Changes to a nanobody against Cx9C motif-containing protein 4

The surface covered by the nanobody was largely helical, mixing exposed hydrophobic side chains with polar and charged ones, and it extended onto the adjoining loops. It belonged to mitochondrial Cx9C motif-containing protein 4 from Agaricomycetes incertae sedis, of which the sequence used may be one domain. Every structure and binding effect described here was computed, and each is at best a reasonable estimate that no experiment has checked.

Target sequence: MSQGTPKPSEPPCQAEACALQACLNKNTYSPDKCDQHLRKLYKCCQSMYDSTDGKGESTACPMQSVVLRWLKTHGESP

Starting nanobody: DVQLQESGGGLVQAGGSLRLSCAASGSILDLVFIGWWRQAPGKEREFVARILFFGSEVLADSVKGRFTISIDSAENTLALQMNRLKPEDTAVYYCFAYRSGEYWGQGTQVTVSS

Predicted complex (target, then binder):
């Protein structure tokens, strides 16, 4: 479960958010090169929302509607 | 769609300060990031600063220590506090957001006189 007993220093999907941040830091002028990292983050957020019936929250995740819109517009990737 | 509107530009003497604001449609915390770019006459648009929705900030080396970026989530606005301004900071400053692509404001002129 993403709500385990460890210190609450890691919200759900934080690892994916950190990967996105690192990519964006390296690609300041070309954020589109980081879209695969954004997709991975948003897929993680979608799974969190699905497993909590849309009621879960994470500082690493935007609102569910934003995640769904982005994934629909950019399609699923394998 | 994200609509962005800048304000706060103007004329200021070197060494002075200005605070730019950017109002966004929809919650800023639902963007991947929001920030500032600038374009001086005859130059390419250059990155100034950004903040990711989970709070991480990045500033260009040329403005570190002089500019501060922040979000006021209650007002749903992005701010850029510009201190110790130099003539080289003269440019049109654009609010920029990224989510399902790039979204730009119309820009606000900042002029720093020597």
């Amino acid at each position: 479960m993403s709500q385990g007993t460890p210190k609450p220093s890691e919200p759900p999907c934080q690892a994916e958010a950190c990967a996105l941040q690192a990519c964006l830091n390296k690609n300041t002028y070309s954020p589109d090169k980081c879209d695969q990292h954004l997709r991975k983050l948003y897929k993680c957020c979608q799974s969190m929302y699905d497993s909590t019936d849309g009621k879960g929250e994470s500082t690493a995740c935007p609102m569910q509607s934003v995640v769904l819109r982005w994934l629909k517009t950019h399609g699923e990737s394998p | 769609d994200v609509q962005l509107q800048e304000s706060g530009g103007g004329l200021v003497q070197a060494g002075g300060s200005l605070r730019l604001s950017c109002a966004a449609s929809g919650s800023i915390l639902d963007l991947v990031f929001i920030g500032w770019w600038r374009q001086a006459p005859g130059k390419e648009r250059e990155f100034v600063a950004r903040i990711l929705f989970f709070g991480s900030e990045v500033l260009a080396d040329s403005v570190k220590g002089r500019f501060t970026i922040s979000i006021d989530s209650a007002e749903n606005t992005l701010a850029l506090q510009m201190n110790r301004l130099k003539p080289e900071d003269t440019a049109v400053y654009y609010c920029f957001a990224y989510r399902s692509g790039e979204y730009w404001g119309q820009g606000t002129q900042v002029t720093v006189s020597s």

Residues are numbered sequentially along each chain, without an antibody numbering scheme. At the start, the nanobody's CDR2 lay across target A17, Q21, L24 and the A60–P62 loop. CDR1 touched target L24, P31, L38 and V66, CDR3 reached P31, D35 and W70, and framework W37 and F47 met target T28 and Y29. All changes were made in the nanobody, and each mutant was built from and compared with the incumbent, the best design up to that point.

1. The first mutant combined V32->T in CDR1, L52->R and S56->G in CDR2, and Y98->G in CDR3. V32 had packed on target L38, L52 on L24 and Y98 on P31, while S56 and Y98 had hydrogen-bonded to Q21 and D35, respectively. It was predicted to bind more weakly and was set aside. No reliable pose emerged. Stripping away nonpolar contacts and hydrogen bonds together probably cost too much, although no single change could be blamed.

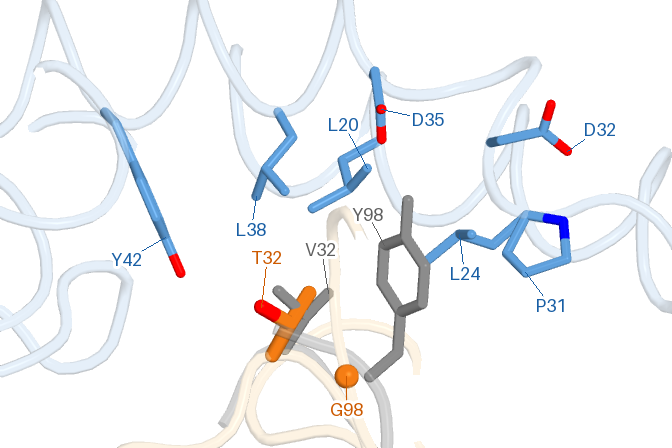
V32->T and Y98->G laid onto the earlier design's pose near target P31, D35 and L38, with old side chains gray, new ones orange and target residues blue. These views use one predicted model apiece and draw its polar contacts as dashes; the text goes by what most predictions agree on, which may be fewer bonds.

2. F54->L in CDR2 was paired with R99->D in CDR3. F54 had rested on target A17 and Q21, and R99 had made a backbone hydrogen bond to W70 while lying close to the target's R69. Predicted binding was tighter, so both changes were kept. L54 now packed on target A60, D99 only grazed W70, and the nanobody's F53 left C61. Relief of the repulsion between the arginines was a plausible cause, but it was not tested apart from the leucine.

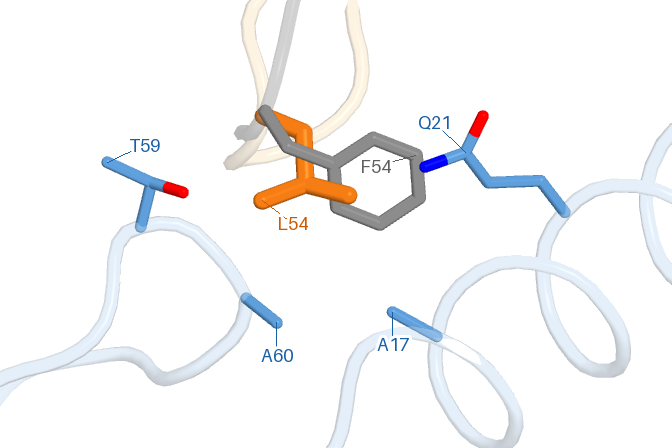
F54->L beside target A17, Q21 and A60.

3. The same positions were changed again, by L54->E and D99->S. The leucine had lain against target A60, and the aspartate had just brushed W70. This mutant was predicted to bind much more weakly and was dropped. It could not be placed on the target with confidence. A carboxylate at 54 may have been costly to bury in a mostly nonpolar patch, though the serine may also have contributed.

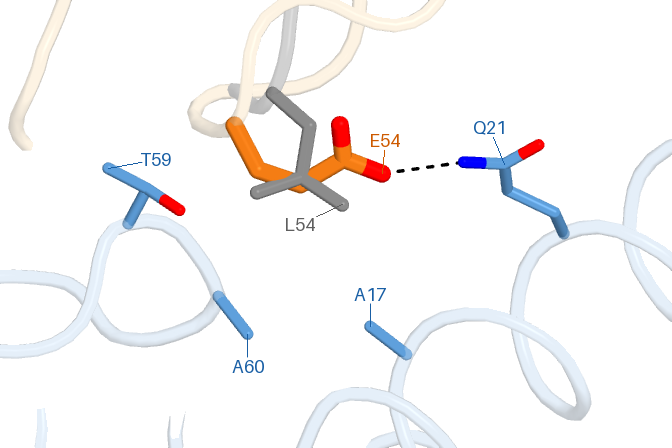
L54->E near target A17, Q21 and A60.

4. L29->H altered a CDR1 residue that had no stable contact with the target. The mutant was predicted to bind more tightly and became the incumbent. H29 made no stable contact either, but the nanobody's F53 and L54 gained packing on target A17, and S100 on W70. The benefit belonged to this lone change and was presumably indirect, perhaps arising through loop shape.

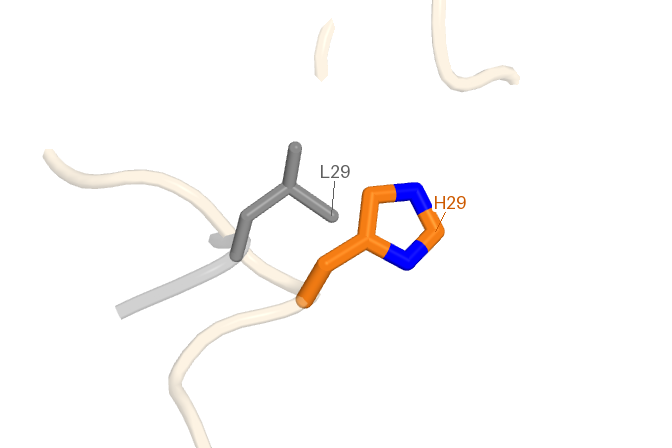
L29->H, with no target residue close enough to be drawn.

5. R50->F in CDR2 accompanied Y98->Q. R50 had hydrogen-bonded to the backbone of target L24, while Y98 had packed on P31 and bonded to D35 and the backbone of D32. Binding was predicted to be far weaker, and the incumbent stood. No dependable pose was found. A phenylalanine side chain cannot donate arginine's hydrogen bond, and glutamine lacks a ring to lay against proline, so either loss could have mattered.

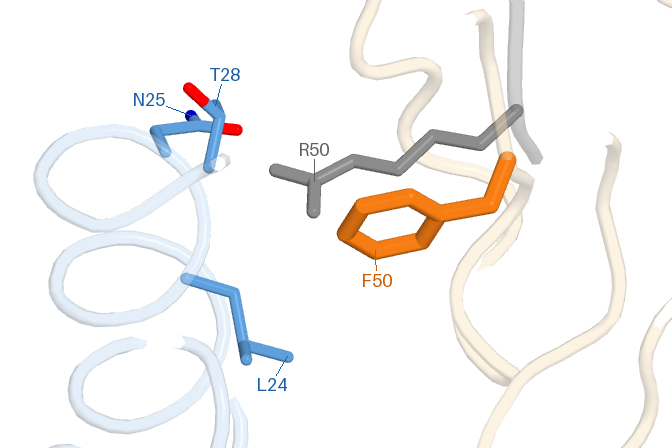
R50->F next to target L24, N25 and T28.

6. This mutant carried R50->K, L52->Y, S56->T and S100->E. R50 had bonded to the target's L24 backbone, L52 had packed on Q21 and L24, and S56 had skimmed Q21. In CDR3, S100 had hydrogen-bonded to target D35 and W70. The set was predicted to bind much more weakly and was discarded. With the pose uncertain, the cause could only be guessed: glutamate may have repelled D35, or tyrosine may have crowded L24.

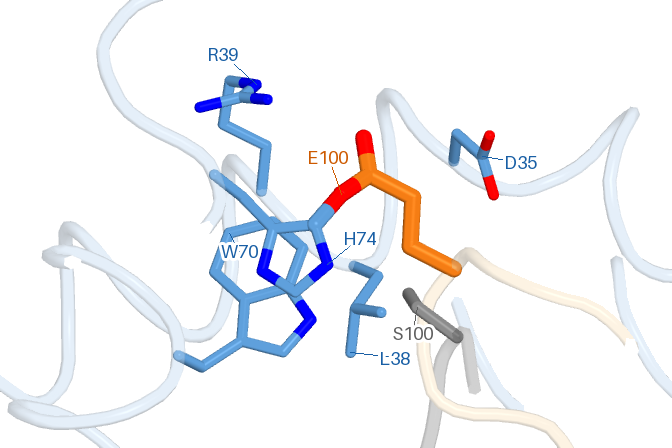
S100->E among target D35, W70 and H74.

7. F53->W in CDR2 was combined with Y98->L. F53 had packed on target A17, L20 and L41, and Y98 had held P31, D32 and D35. The prediction was for far weaker binding, and neither change was retained. The complex had no trustworthy pose. Leucine could not supply the tyrosine's side-chain hydrogen bonds, and the larger indole may have fitted poorly.

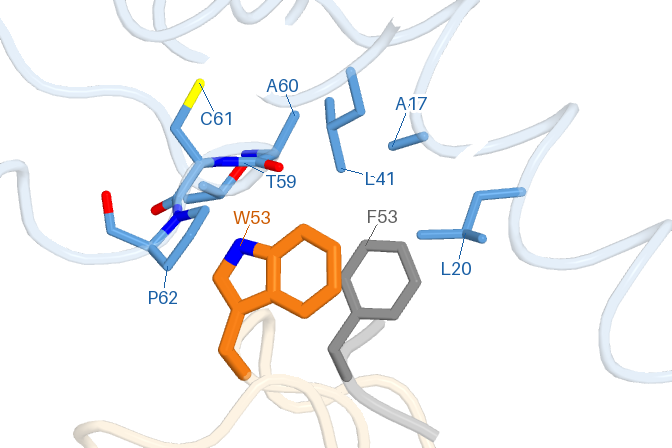
F53->W facing target A17, L20, L41 and the A60–P62 loop.

8. L54->F restored the original residue, alongside E102->S in CDR3. L54 had touched target A17, whereas E102 had no lasting contact. This pair was predicted to bind far more tightly and was carried forward. F54 covered target A17 and Q21, the nanobody's F53 shifted from A17 and L20 to Y42 and C61, and its D30 formed a salt bridge with R69. S102 stayed clear of the target. The ring probably covered the helix better than leucine, which suggests that mutant 2 had gained through D99, although removing the charge at 102 may also have helped here.

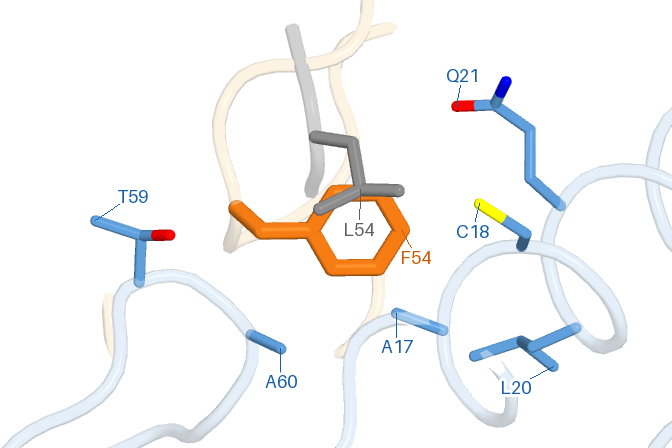
L54->F against target A17, L20 and Q21.

9. D30->E in CDR1 came with S100->M. D30 had packed on target V66 and paired with R69, while S100 had bonded to D35 and W70 and packed on W70 and H74. Much weaker binding was predicted, leaving the incumbent in place. E30 kept V66 but lost the salt bridge. M100 lay on target R69, W70, T73 and H74 without the serine's hydrogen bonds, and the nanobody's Y98 and D99 lost bonds to D32 and W70, respectively. The added packing apparently did not repay these polar losses.

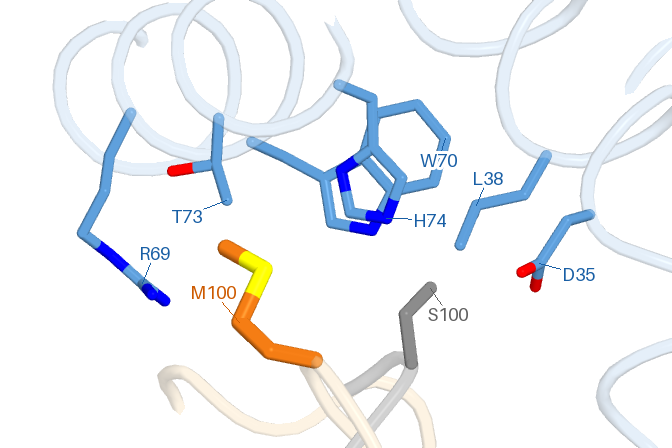
S100->M near target D35, R69, W70 and H74.

10. F33->L in CDR1 was joined by S100->D. F33 had spanned target L24 and P31, and S100 had contacted D35, W70 and H74. The mutant was predicted to bind far more weakly and was not kept. L33 reached only L24, although the nanobody's F96 picked up P31. D100 scarcely met target T73 and H74, and Y98 lost its bond to D32. Repulsion from target D35 plausibly displaced the aspartate, with the smaller residue at 33 a possible further cost.

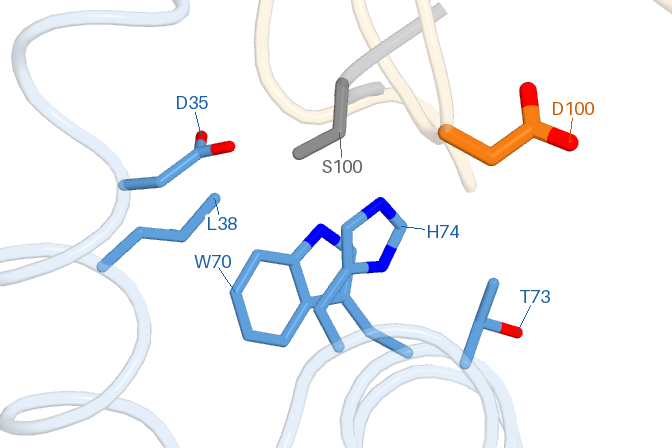
S100->D beside target D35, W70, T73 and H74.

11. S100->D was next combined with F53->S. S100 had again been bonded to target D35 and W70, and F53 had packed on L41, Y42 and A60–P62. Predicted binding weakened greatly, and the mutant was abandoned. S53 made no stable contact, and D100 only brushed H74. The nanobody's F54 gained target L41 and A60, and D99 took over the R69 salt bridge from D30, but F47 lost its bond to Y29 and L52 left L24. The rearrangement seemingly could not offset disruption in both loops.

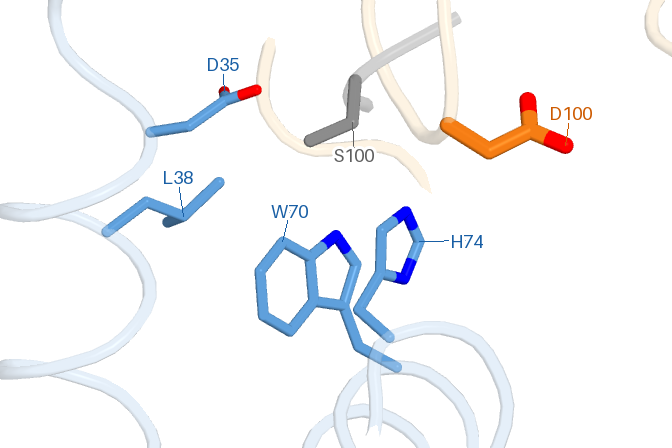
S100->D near target D35, W70 and H74.

12. L52->G was made together with Y98->L. L52 had covered target Q21 and L24, and Y98 had engaged P31, D32 and D35. These changes were predicted to make binding much weaker and were rejected. No convincing pose resulted, as with every earlier replacement of either residue. Both probably served as anchors, though neither was ever changed alone.

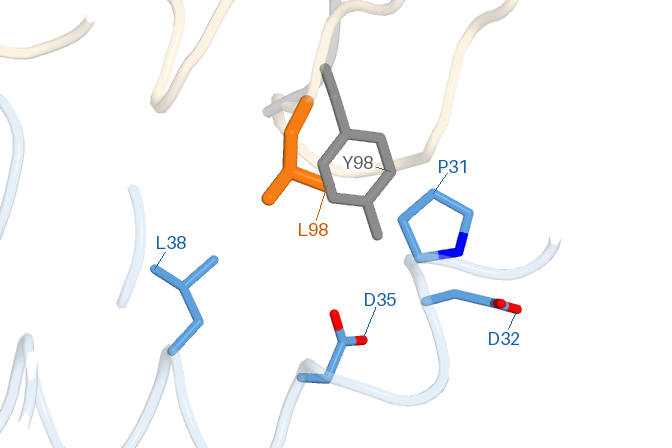
Y98->L at target P31, D32 and D35.

13. This mutant recast CDR2 with F54->L, G55->F, E57->D and V58->Q. F54 had packed on target A17 and Q21, V58 had lightly touched N25, and G55 and E57 had no stable contacts. It was predicted to bind more tightly and replaced the incumbent. F55 took over A17 and Q21 and added L20, L54 moved onto A60–P62, and Q58 hydrogen-bonded to N25. D57 remained out of contact, and packing was lost between D30 and target V66 and between both F33 and R50 and target L24. Leucine at 54 may have suited this design because a neighbouring ring now covered the helix.

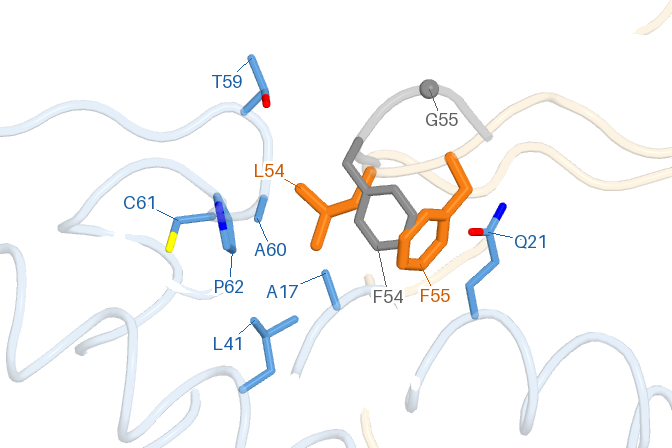
F54->L and G55->F between target A17 and Q21 and the A60–P62 loop.

14. R50->K was paired with S100->H. R50 had bonded to the backbone of target L24, and S100 had bonded to D35 while packing on W70 and H74. Weaker binding was predicted, so the incumbent remained. K50 only skimmed L24 and T28, whereas H100 preserved the serine's contacts and also packed on D35. The nanobody's L52 left target L24, and Y98 traded its D32 backbone bond for one to P31 and gained L38. Lysine's failure to reproduce the arginine's hydrogen bond was a likely cost, though the bulkier histidine may have shared responsibility.

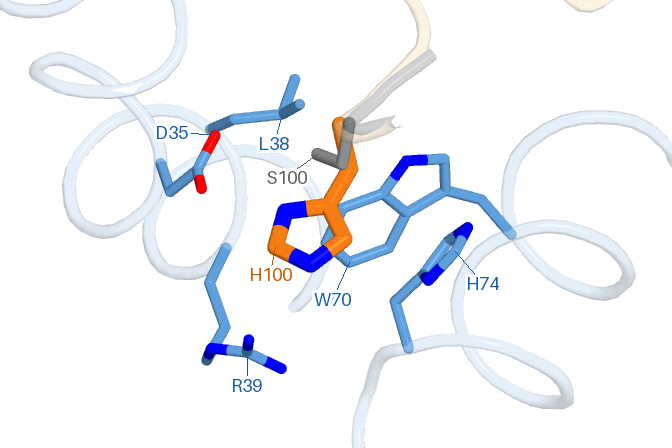
S100->H among target D35, L38, W70 and H74.

15. L54->F and F55->G reversed earlier changes and were combined with Q58->L and S100->D. L54 had packed on target A60–P62 and F55 on A17, L20 and Q21, while Q58 and S100 had bonded to N25 and D35, respectively. The result was predicted to bind far more weakly and was set aside. F54 returned to A17 and Q21, G55 had no stable contact, L58 merely packed on N25, and D100 made only a backbone bond to H74. The nanobody's D30 lost its salt bridge, and R50 switched its bond from target L24 to N25. Since F54 with G55 had served well before, the changes at 58 and 100 were the stronger suspects.

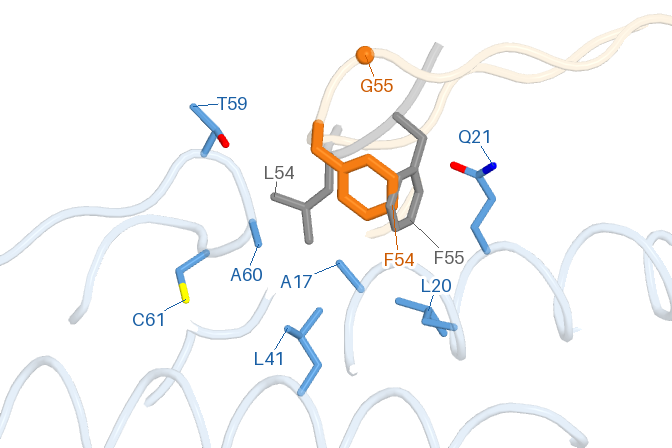
L54->F and F55->G near target A17, L20, Q21 and A60.

16. F55->W and S100->Y each introduced a larger side chain. F55 had lain on target A17, L20 and Q21, and S100 had bonded to D35 and packed on W70 and H74. The mutant was predicted to bind much more weakly and was not adopted. W55 kept the same partners, but Y100 packed on D35 and H74, losing both the hydrogen bond and W70. The nanobody's L52 left target L24 and Y98 lost its D32 bond, while W37 gained T28. The contacts pointed more to the tyrosine, without clearing the tryptophan.

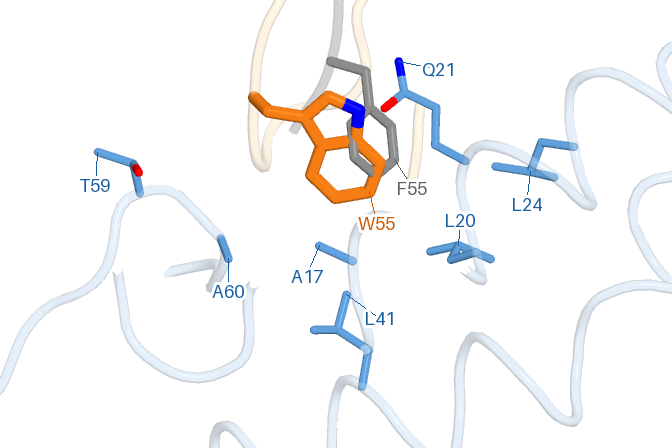
F55->W against target A17, L20 and Q21.

The best design overall was mutant 13, which had a confidently modelled interface and was predicted to bind far more tightly than the starting nanobody. It carried L29->H, F54->L, G55->F, E57->D, V58->Q, R99->D and E102->S.

Final nanobody: DVQLQESGGGLVQAGGSLRLSCAASGSIHDLVFIGWWRQAPGKEREFVARILFLFSDQLADSVKGRFTISIDSAENTLALQMNRLKPEDTAVYYCFAYDSGSYWGQGTQVTVSS

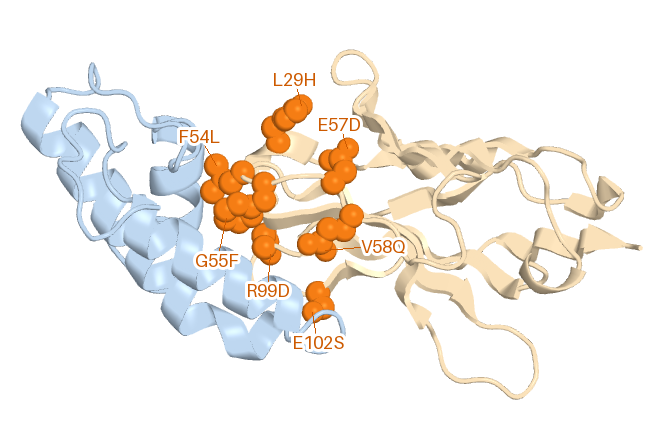
The whole final complex, with the target pale blue, the nanobody pale orange and the side chains that differ from the start shown as orange spheres.

On this target, the predictions favored hydrophobic coverage bordered by well-placed polar groups. An aromatic ring from nanobody position 54 or 55 suited the helix at target A17 and Q21, and the best arrangement used F55 there with L54 on the A60–P62 loop. Further packing came from L52 on target L24, V32 on L38, F33 on P31, and framework W37 and F47 around Y29. The favored polar contacts joined R50 to the target's L24 backbone, Q58 to N25, D30 to R69, and Y98 and the small S100 to D35. Histidine at 29 helped without touching the target.

The predictions argued against a positive charge at nanobody position 99 near target R69, a charge at 54, and acidic or bulky residues at 100. They also disfavored replacing R50, L52, F53 or Y98, although F53 was not among the final design's stable contacts. Because these warnings all came from combined changes, they are less certain for any one position.